Side-chain swaps in a minibinder against a Bacteroidales protein

A phenylalanine on a helix near the end of the target chain marked one side of the binding site, and the edge of a beta sheet marked the other. The target was a dinitrogenase iron-molybdenum cofactor biosynthesis domain-containing protein from a Bacteroidales bacterium, and the binder had 86 residues. Every structure and effect described here was computed, not measured.

Target sequence: MKVALFIKKNELTVLHEEKARVVVFDIKEDKVVGVENVFLENKNNDSIANWLKQNSIKQIYLSQIDIQTYQKLNSKGIKVKTLESIENDKLFKSLALIIT

Starting binder: MSAEEIIEEYLKKVAKAAKKDGLKASIYALIGYATIASIVAKKNNKEEEEEEEEEGERTRRVRFTEEDREEIEKIFRKGIKKIFNN

The two are predicted to dock like this:
């Protein structure tokens, strides 16, 4: 399973933030088996959504997202967690425990 | 900067955040892990650089052996001991 964090200045950021650092964790059997650091020059939400799907990223972590973009990503099978929901996210908690 | 120095910087941020913002602490720890994983991969000549067809987009993918993962975890634990006075 692959999950991604959208980062700028060491904090979560929004989907289309210019030159955001996207950190992708590949997790198998409760282990990190791969990491990818991607620096996207995002042009629009459609190209980002296609990139996420092409890379088999199932869940992303953002600071916030508008409802239309949220619904679009969900329709493509991509789960979105924001600062309001991430503290109760089982997958995020597992990832934080695996690396400690 | 060395991997040890980089993880120390992030773990100082973790320590500062942990008292009132556990989410920030977790995010700093995850970013630090990803950063030192790239350094370990470069040292071991295992980093793959892929260039996307779009402008200026680059990726650095690290595939772990069990040995690589153990090295990353050792560096991480050493930083924890140093910052948290183990």
């Amino acid at each position: 399973m692959k999950v991604a964090l959208f980062i700028k200045k060491n904090e979560l950021t929004v989907l289309h933030e210019e030159k955001a650092r996207v950190v992708v964790f590949d997790i198998k059997e409760d282990k990190v088996v791969g990491v990818e650091n991607v620096f996207l020059e995002n042009k629009n939400n459609d190209s980002i959504a296609n990139w996420l799907k092409q890379n088999s990223i199932k869940q992303i972590y953002l600071s916030q997202i508008d409802i239309q973009t949220y619904q679009k990503l969900n329709s493509k099978g991509i789960k979105v967690k924001t600062l309001e929901s991430i503290e109760n996210d089982k997958l995020f908690k597992s990832l934080a425990l695996i690396i400690t | 900067m060395s991997a040890e120095e980089i993880i120390e910087e992030y773990l100082k941020k973790v320590a500062k955040a942990a008292k009132k913002d556990g989410l920030k602490a977790s995010i700093y720890a995850l970013i630090g892990y990803a950063t030192i994983a790239s350094i370990v991969a470069k040292k071991n000549n295992k980093e793959e650089e892929e260039e996307e067809e779009e402008e200026g987009e680059r990726t650095r993918r690290v595939r772990f052996t069990e040995e690589d993962r153990e090295e990353i975890e050792k560096i991480f634990r050493k930083g924890i001991k140093k910052i948290f006075n183990n």

The binder's second helix lay against target F92, L95 and F25, while a binder strand paired with the target strand running from V33 to F39. Each variant was made from the best design so far, called the parent, and all swaps were in the binder.

The first variant combined R69F and F76V. R69 had rested against target K31 despite their like charges, and F76 against target I99 and T100. The modelled interaction got weaker. F69 reached target V33 and G34, but V76 only grazed I99, and binder V62 lost a backbone hydrogen bond to target V35. Looser strand pairing may have outweighed the relief from charge repulsion.

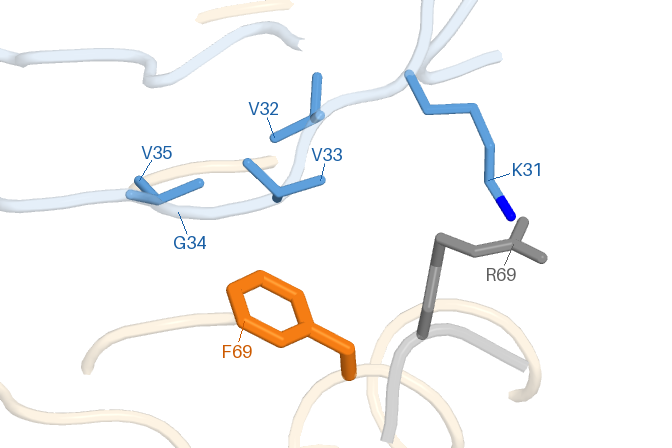
R69F beside target K31 to V35, with the old side chain gray, the new one orange and target residues blue. Dashes in these pictures mark polar contacts in a single prediction; the discussion ignores those that don't recur across predictions.

A34V came with V62I. A34 had sat lightly against target V23, F25 and their neighbors, and V62 had bonded to the backbone of target V35. The pair was computed to be highly unfavorable, leaving no reliable binding mode. Either added bulk could have crowded the fit between helix and sheet.

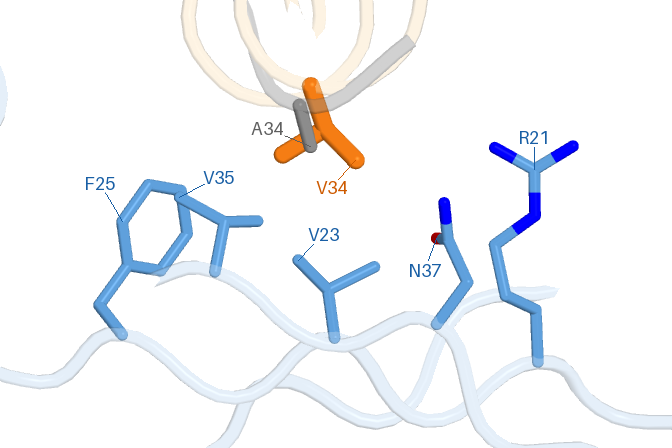
A34V near target R21, V23, F25, V35 and N37.

Next were S38I and F64L. S38 had hydrogen-bonded to target N37, and F64 had covered target V32 to V35. The modelled interface improved, and this variant became the parent. I38 lay against target V35 and N37, L64 kept the backbone bond to target V33, and binder A34 and V62 settled onto target F25 and V35. Trimming one side chain while enlarging another probably let the nonpolar surfaces fit more closely.

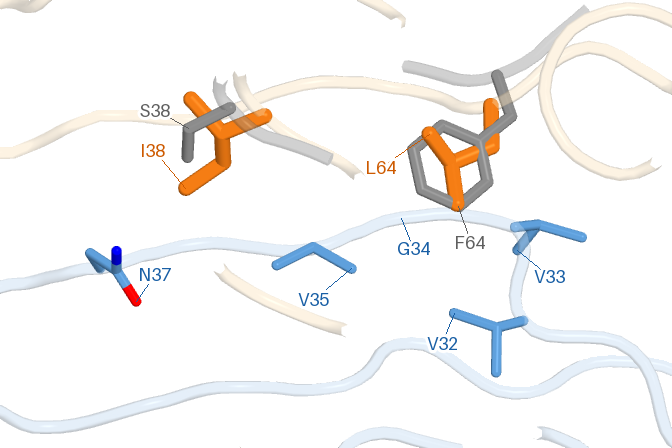
F64L and S38I along target V32 to V35 and N37.

A29E and A34E replaced alanines that had brushed target I99 and rested on target F25, respectively. They were predicted to destabilize the complex severely, and no dependable arrangement emerged. Burying carboxylates against nonpolar groups costs them their water, a likely cause here.

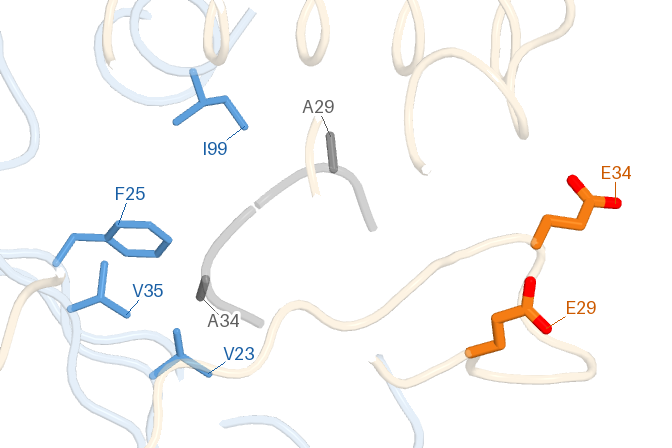
A34E and A29E laid onto the parent's pose, near target V23, F25, V35 and I99.

A37I was paired with E57R. A37 had just reached target V35, and E57 had leaned on target L40. The modelled interaction got much weaker. Although I37 met V35 and R57 added target W51, binder I38 and V62 both lost their packing on V35. The isoleucine may have displaced better-placed neighbors.

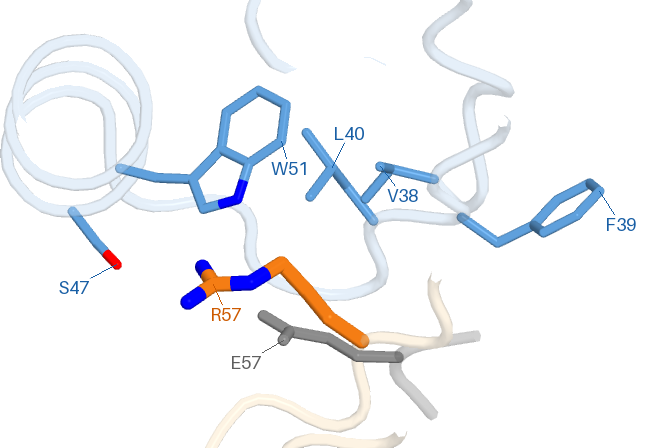
E57R near target V38, F39, L40, S47 and W51.

A34Y and R58W altered the alanine on target F25 and an arginine whose backbone bonded to target F39. The modelled interface deteriorated sharply, with no trustworthy placement of the binder. Valine, glutamate and tyrosine at position 34 had now all accompanied this result, suggesting a tight space, though none was tested alone.

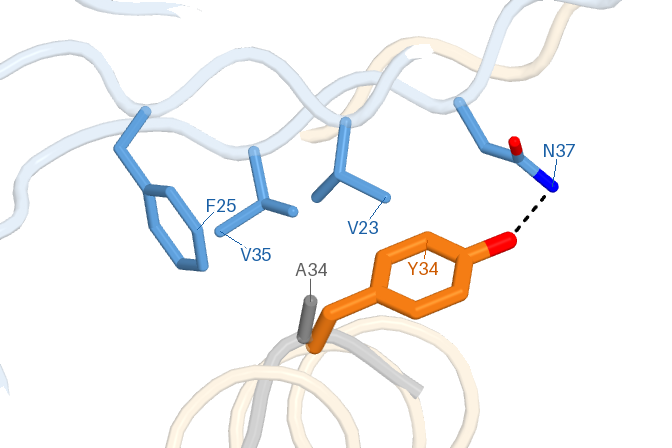
A34Y among target V23, F25, V35 and N37.

Another variant carried K24F and R69E. K24 had formed a salt bridge with target E11, while R69 touched target K31 and hydrogen-bonded to the backbone of target V32. The combination was computed to be very unfavorable and gave no credible complex. Glutamate might have complemented K31, but the swaps removed both a charge pair and a hydrogen-bond donor.

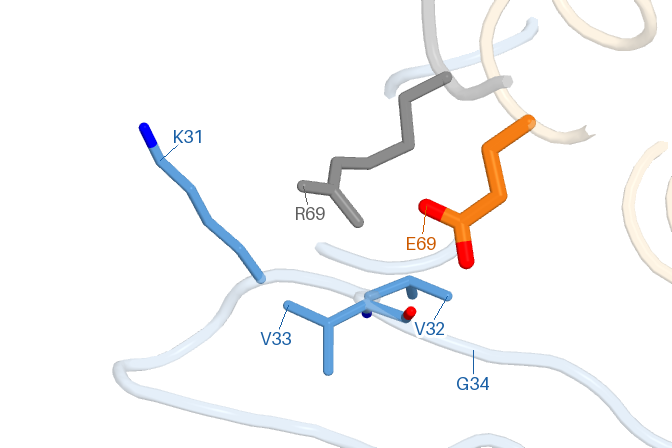
R69E beside target K31 to G34.

A29D was tried with A37I, at alanines lying just within reach of target I99 and V35, respectively. A large destabilization was predicted, and the binder found no convincing position. Charge beside I99 or crowding at V35 could each have been responsible.

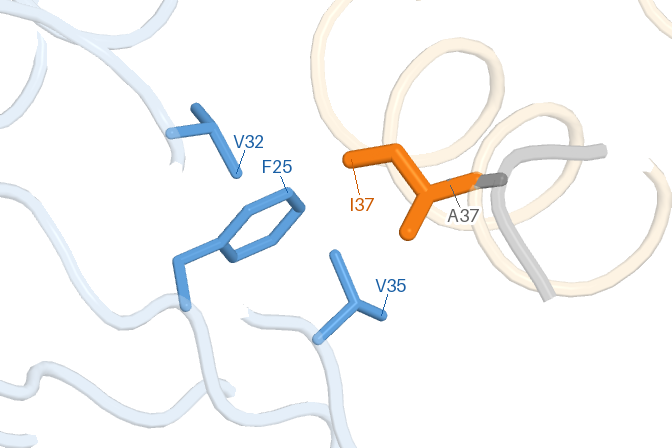
A37I laid onto the parent's pose, near target F25, V32 and V35.

T59I and E66D changed a threonine resting on target V38 and a glutamate salt-bridged to target K31. The modelled interaction stayed about the same, and the parent was retained. I59 still covered V38, while the shorter D66 hardly reached K31. Either the salt bridge mattered little or the isoleucine offset its loss.

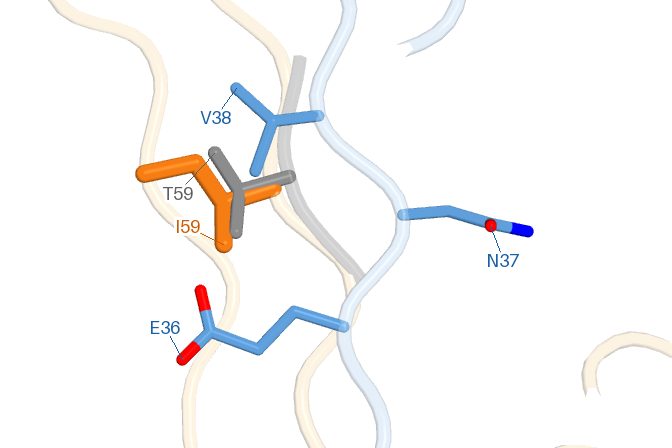
T59I opposite target E36, N37 and V38.

L64F restored the original phenylalanine, alongside F76L. L64 had lain on target V32 and V33, and F76 had by now only skimmed target I99. The modelled interface deteriorated greatly. F64 added target G34 and L76 leaned on I99, but binder R69 lost its bond to the V32 backbone. The ring may have disturbed this end of the strand, although F76L could have shared the blame.

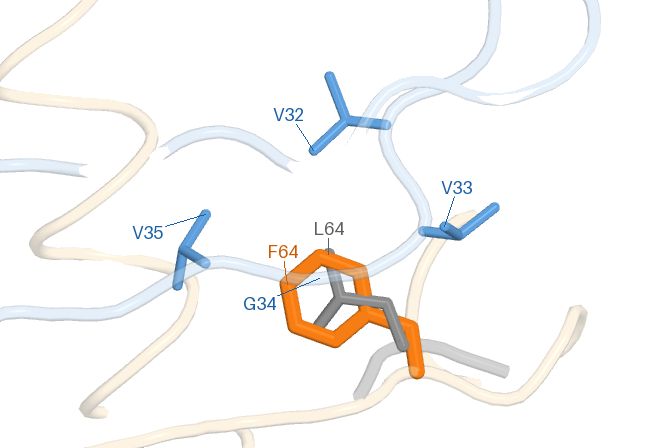
L64F against target V32 to V35.

Y28Q and R61K replaced a tyrosine lying on target N10 and an arginine salt-bridged to target E36. Together they were computed to be strongly unfavorable. Q28 scarcely met N10, and binder Y10 lost its hold there too. K61 lost the salt bridge and sat near the like charge of target K2. Similar polarity or charge apparently could not substitute for the original shapes.

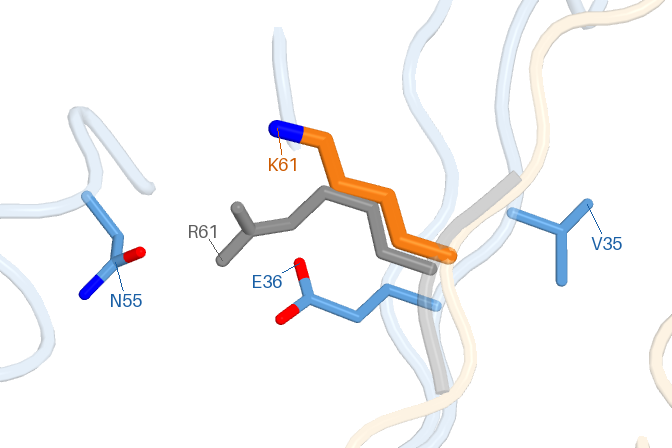
R61K near target V35, E36 and N55.

T35M was combined with G56R. T35 had hydrogen-bonded to target R21, and G56 had grazed target F39 and E41. The modelled interaction weakened. M35 found no lasting partner, and R56 only brushed the target around E41 and N42. Losing the hydroxyl's bond with nothing firm in return probably contributed.

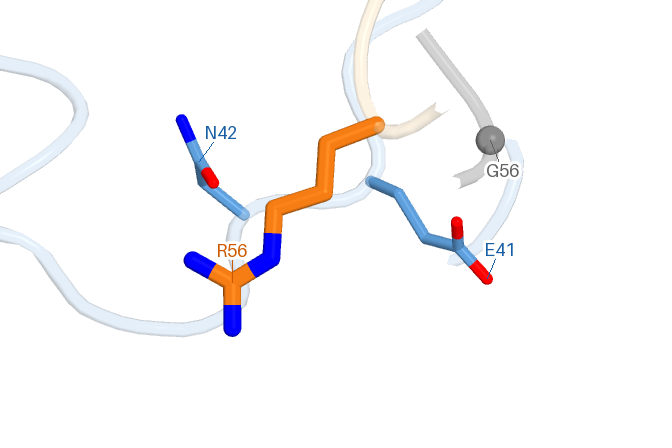
G56R beside target E41 and N42.

E57P and R63K changed the glutamate on target L40 and an arginine near the like charge of target K28. They were predicted to destabilize the complex. P57 touched target V38, L40 and W51, and K63 made only glancing contacts, while binder T59 lost V38 and binder R69 lost its bond to target V32. Proline's constrained backbone may have distorted the strand.

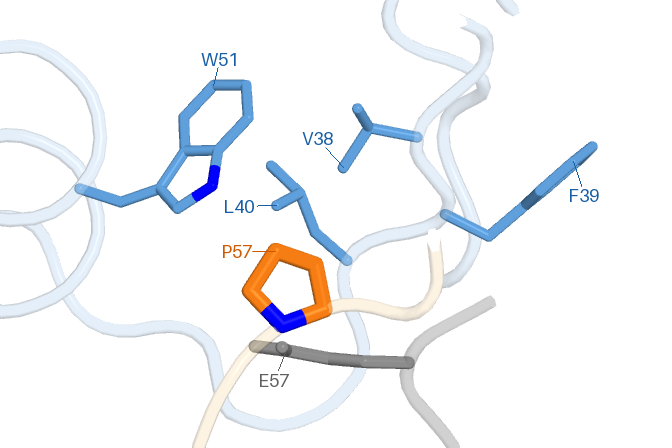
E57P near target V38, F39, L40 and W51.

Then came K13L and R60T. K13 had lightly touched target N10, and R60 had paired with target N37 through its backbone. The modelled interaction got stronger, making this the new parent. Both positions kept the same contacts, which therefore did not explain the gain. Leucine's preference for helices and threonine's for strands may have helped.

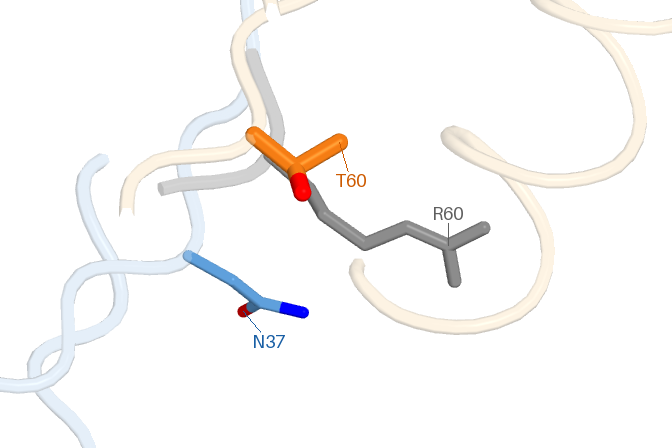
R60T opposite target N37.

L23I was joined by E57I. L23 had rested on target I86 and F92, while E57 lay on target L40 and hydrogen-bonded to target W51. The pair was computed to be favorable and was carried forward. I23 added target E87, I57 nestled against target L40, K43 and W51, and the backbone of binder E55 bonded to K43, although binder K24 lost its salt bridge. Arginine and proline had also reached W51, so isoleucine's advantage may have been combining nonpolar contact with a shape suited to a strand.

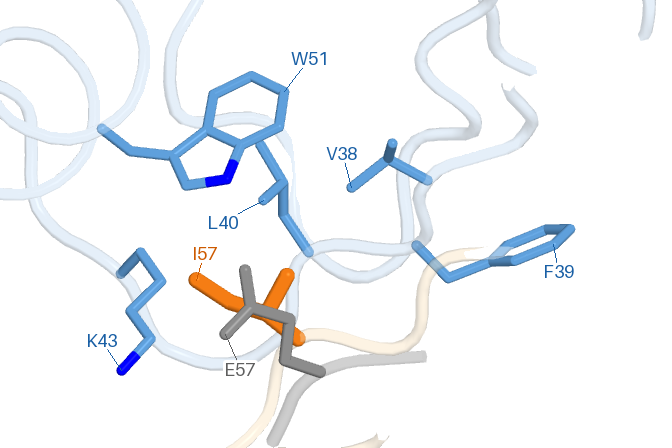
E57I among target V38, F39, L40, K43 and W51.

S26D and A29Y replaced small residues, the serine on target F92 and the alanine just short of target I99. The modelled interface deteriorated. D26 touched target F92 and A96, and Y29 lay on target I99 and T100. A charge against the phenylalanine may have cost more than the extra contact returned.

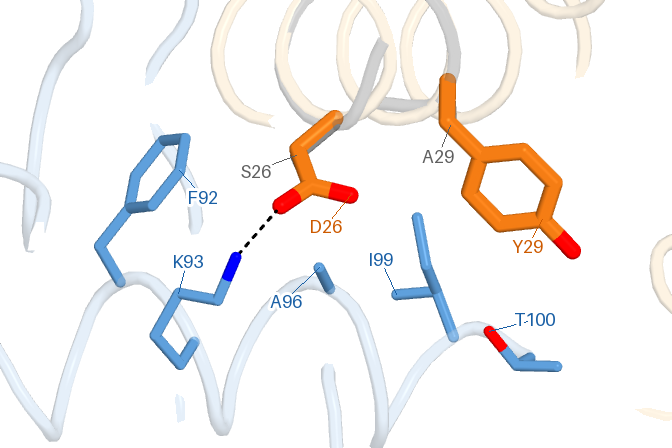
S26D and A29Y near target F92, K93, A96, I99 and T100.

G56A was tested with R69Y. G56 had formed a backbone bond with target E41, and R69 had engaged target K31 and the V32 backbone. The modelled interaction became far weaker. Both hydrogen bonds vanished, and the new residues made only faint contacts. Glycine's flexibility and arginine's reach probably helped secure opposite ends of the paired strand.

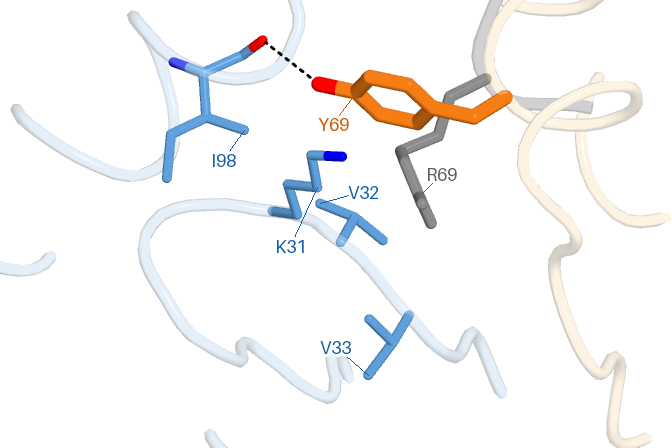
R69Y near target K31, V32, V33 and I98.

The best design carried K13L, L23I, S38I, E57I, R60T and F64L. Its modelled interaction was far stronger than the starting binder's, and its interface was predicted with confidence.

Final binder: MSAEEIIEEYLKLVAKAAKKDGIKASIYALIGYATIAIIVAKKNNKEEEEEEEEEGIRTTRVRLTEEDREEIEKIFRKGIKKIFNN

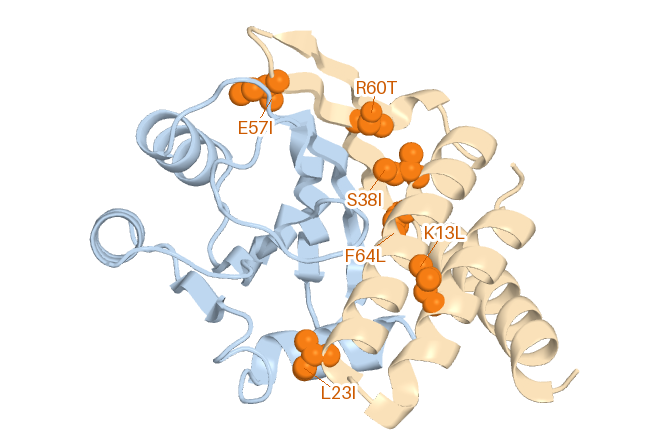
The final complex, with the target pale blue, the binder pale orange and side chains that differ from the start as orange spheres.

The predictions favored a binder that extended the target's sheet, with backbone bonds from binder positions 56, 58, 60, 62 and 64. Along that strand they favored flexible glycine at 56, isoleucine at 57 against target L40 and W51, threonine at 60 and leucine at 64. On the binder helix, aliphatic I23, I27, L30, I31 and I38 covered the surface from target F92 across F25 to V35, with small residues retained at 26, 29, 34 and 37. Favored designs also kept binder Y10 and Y28 at target N10, T35 at target R21, R61 at target E36 and R69 at the target V32 backbone. Since swaps came in pairs, these individual preferences remained inferences. The predictions argued against acids on the helix's nonpolar face, bulk at 34 or 37, proline in the strand, and trading hydrogen bonds for extra contact.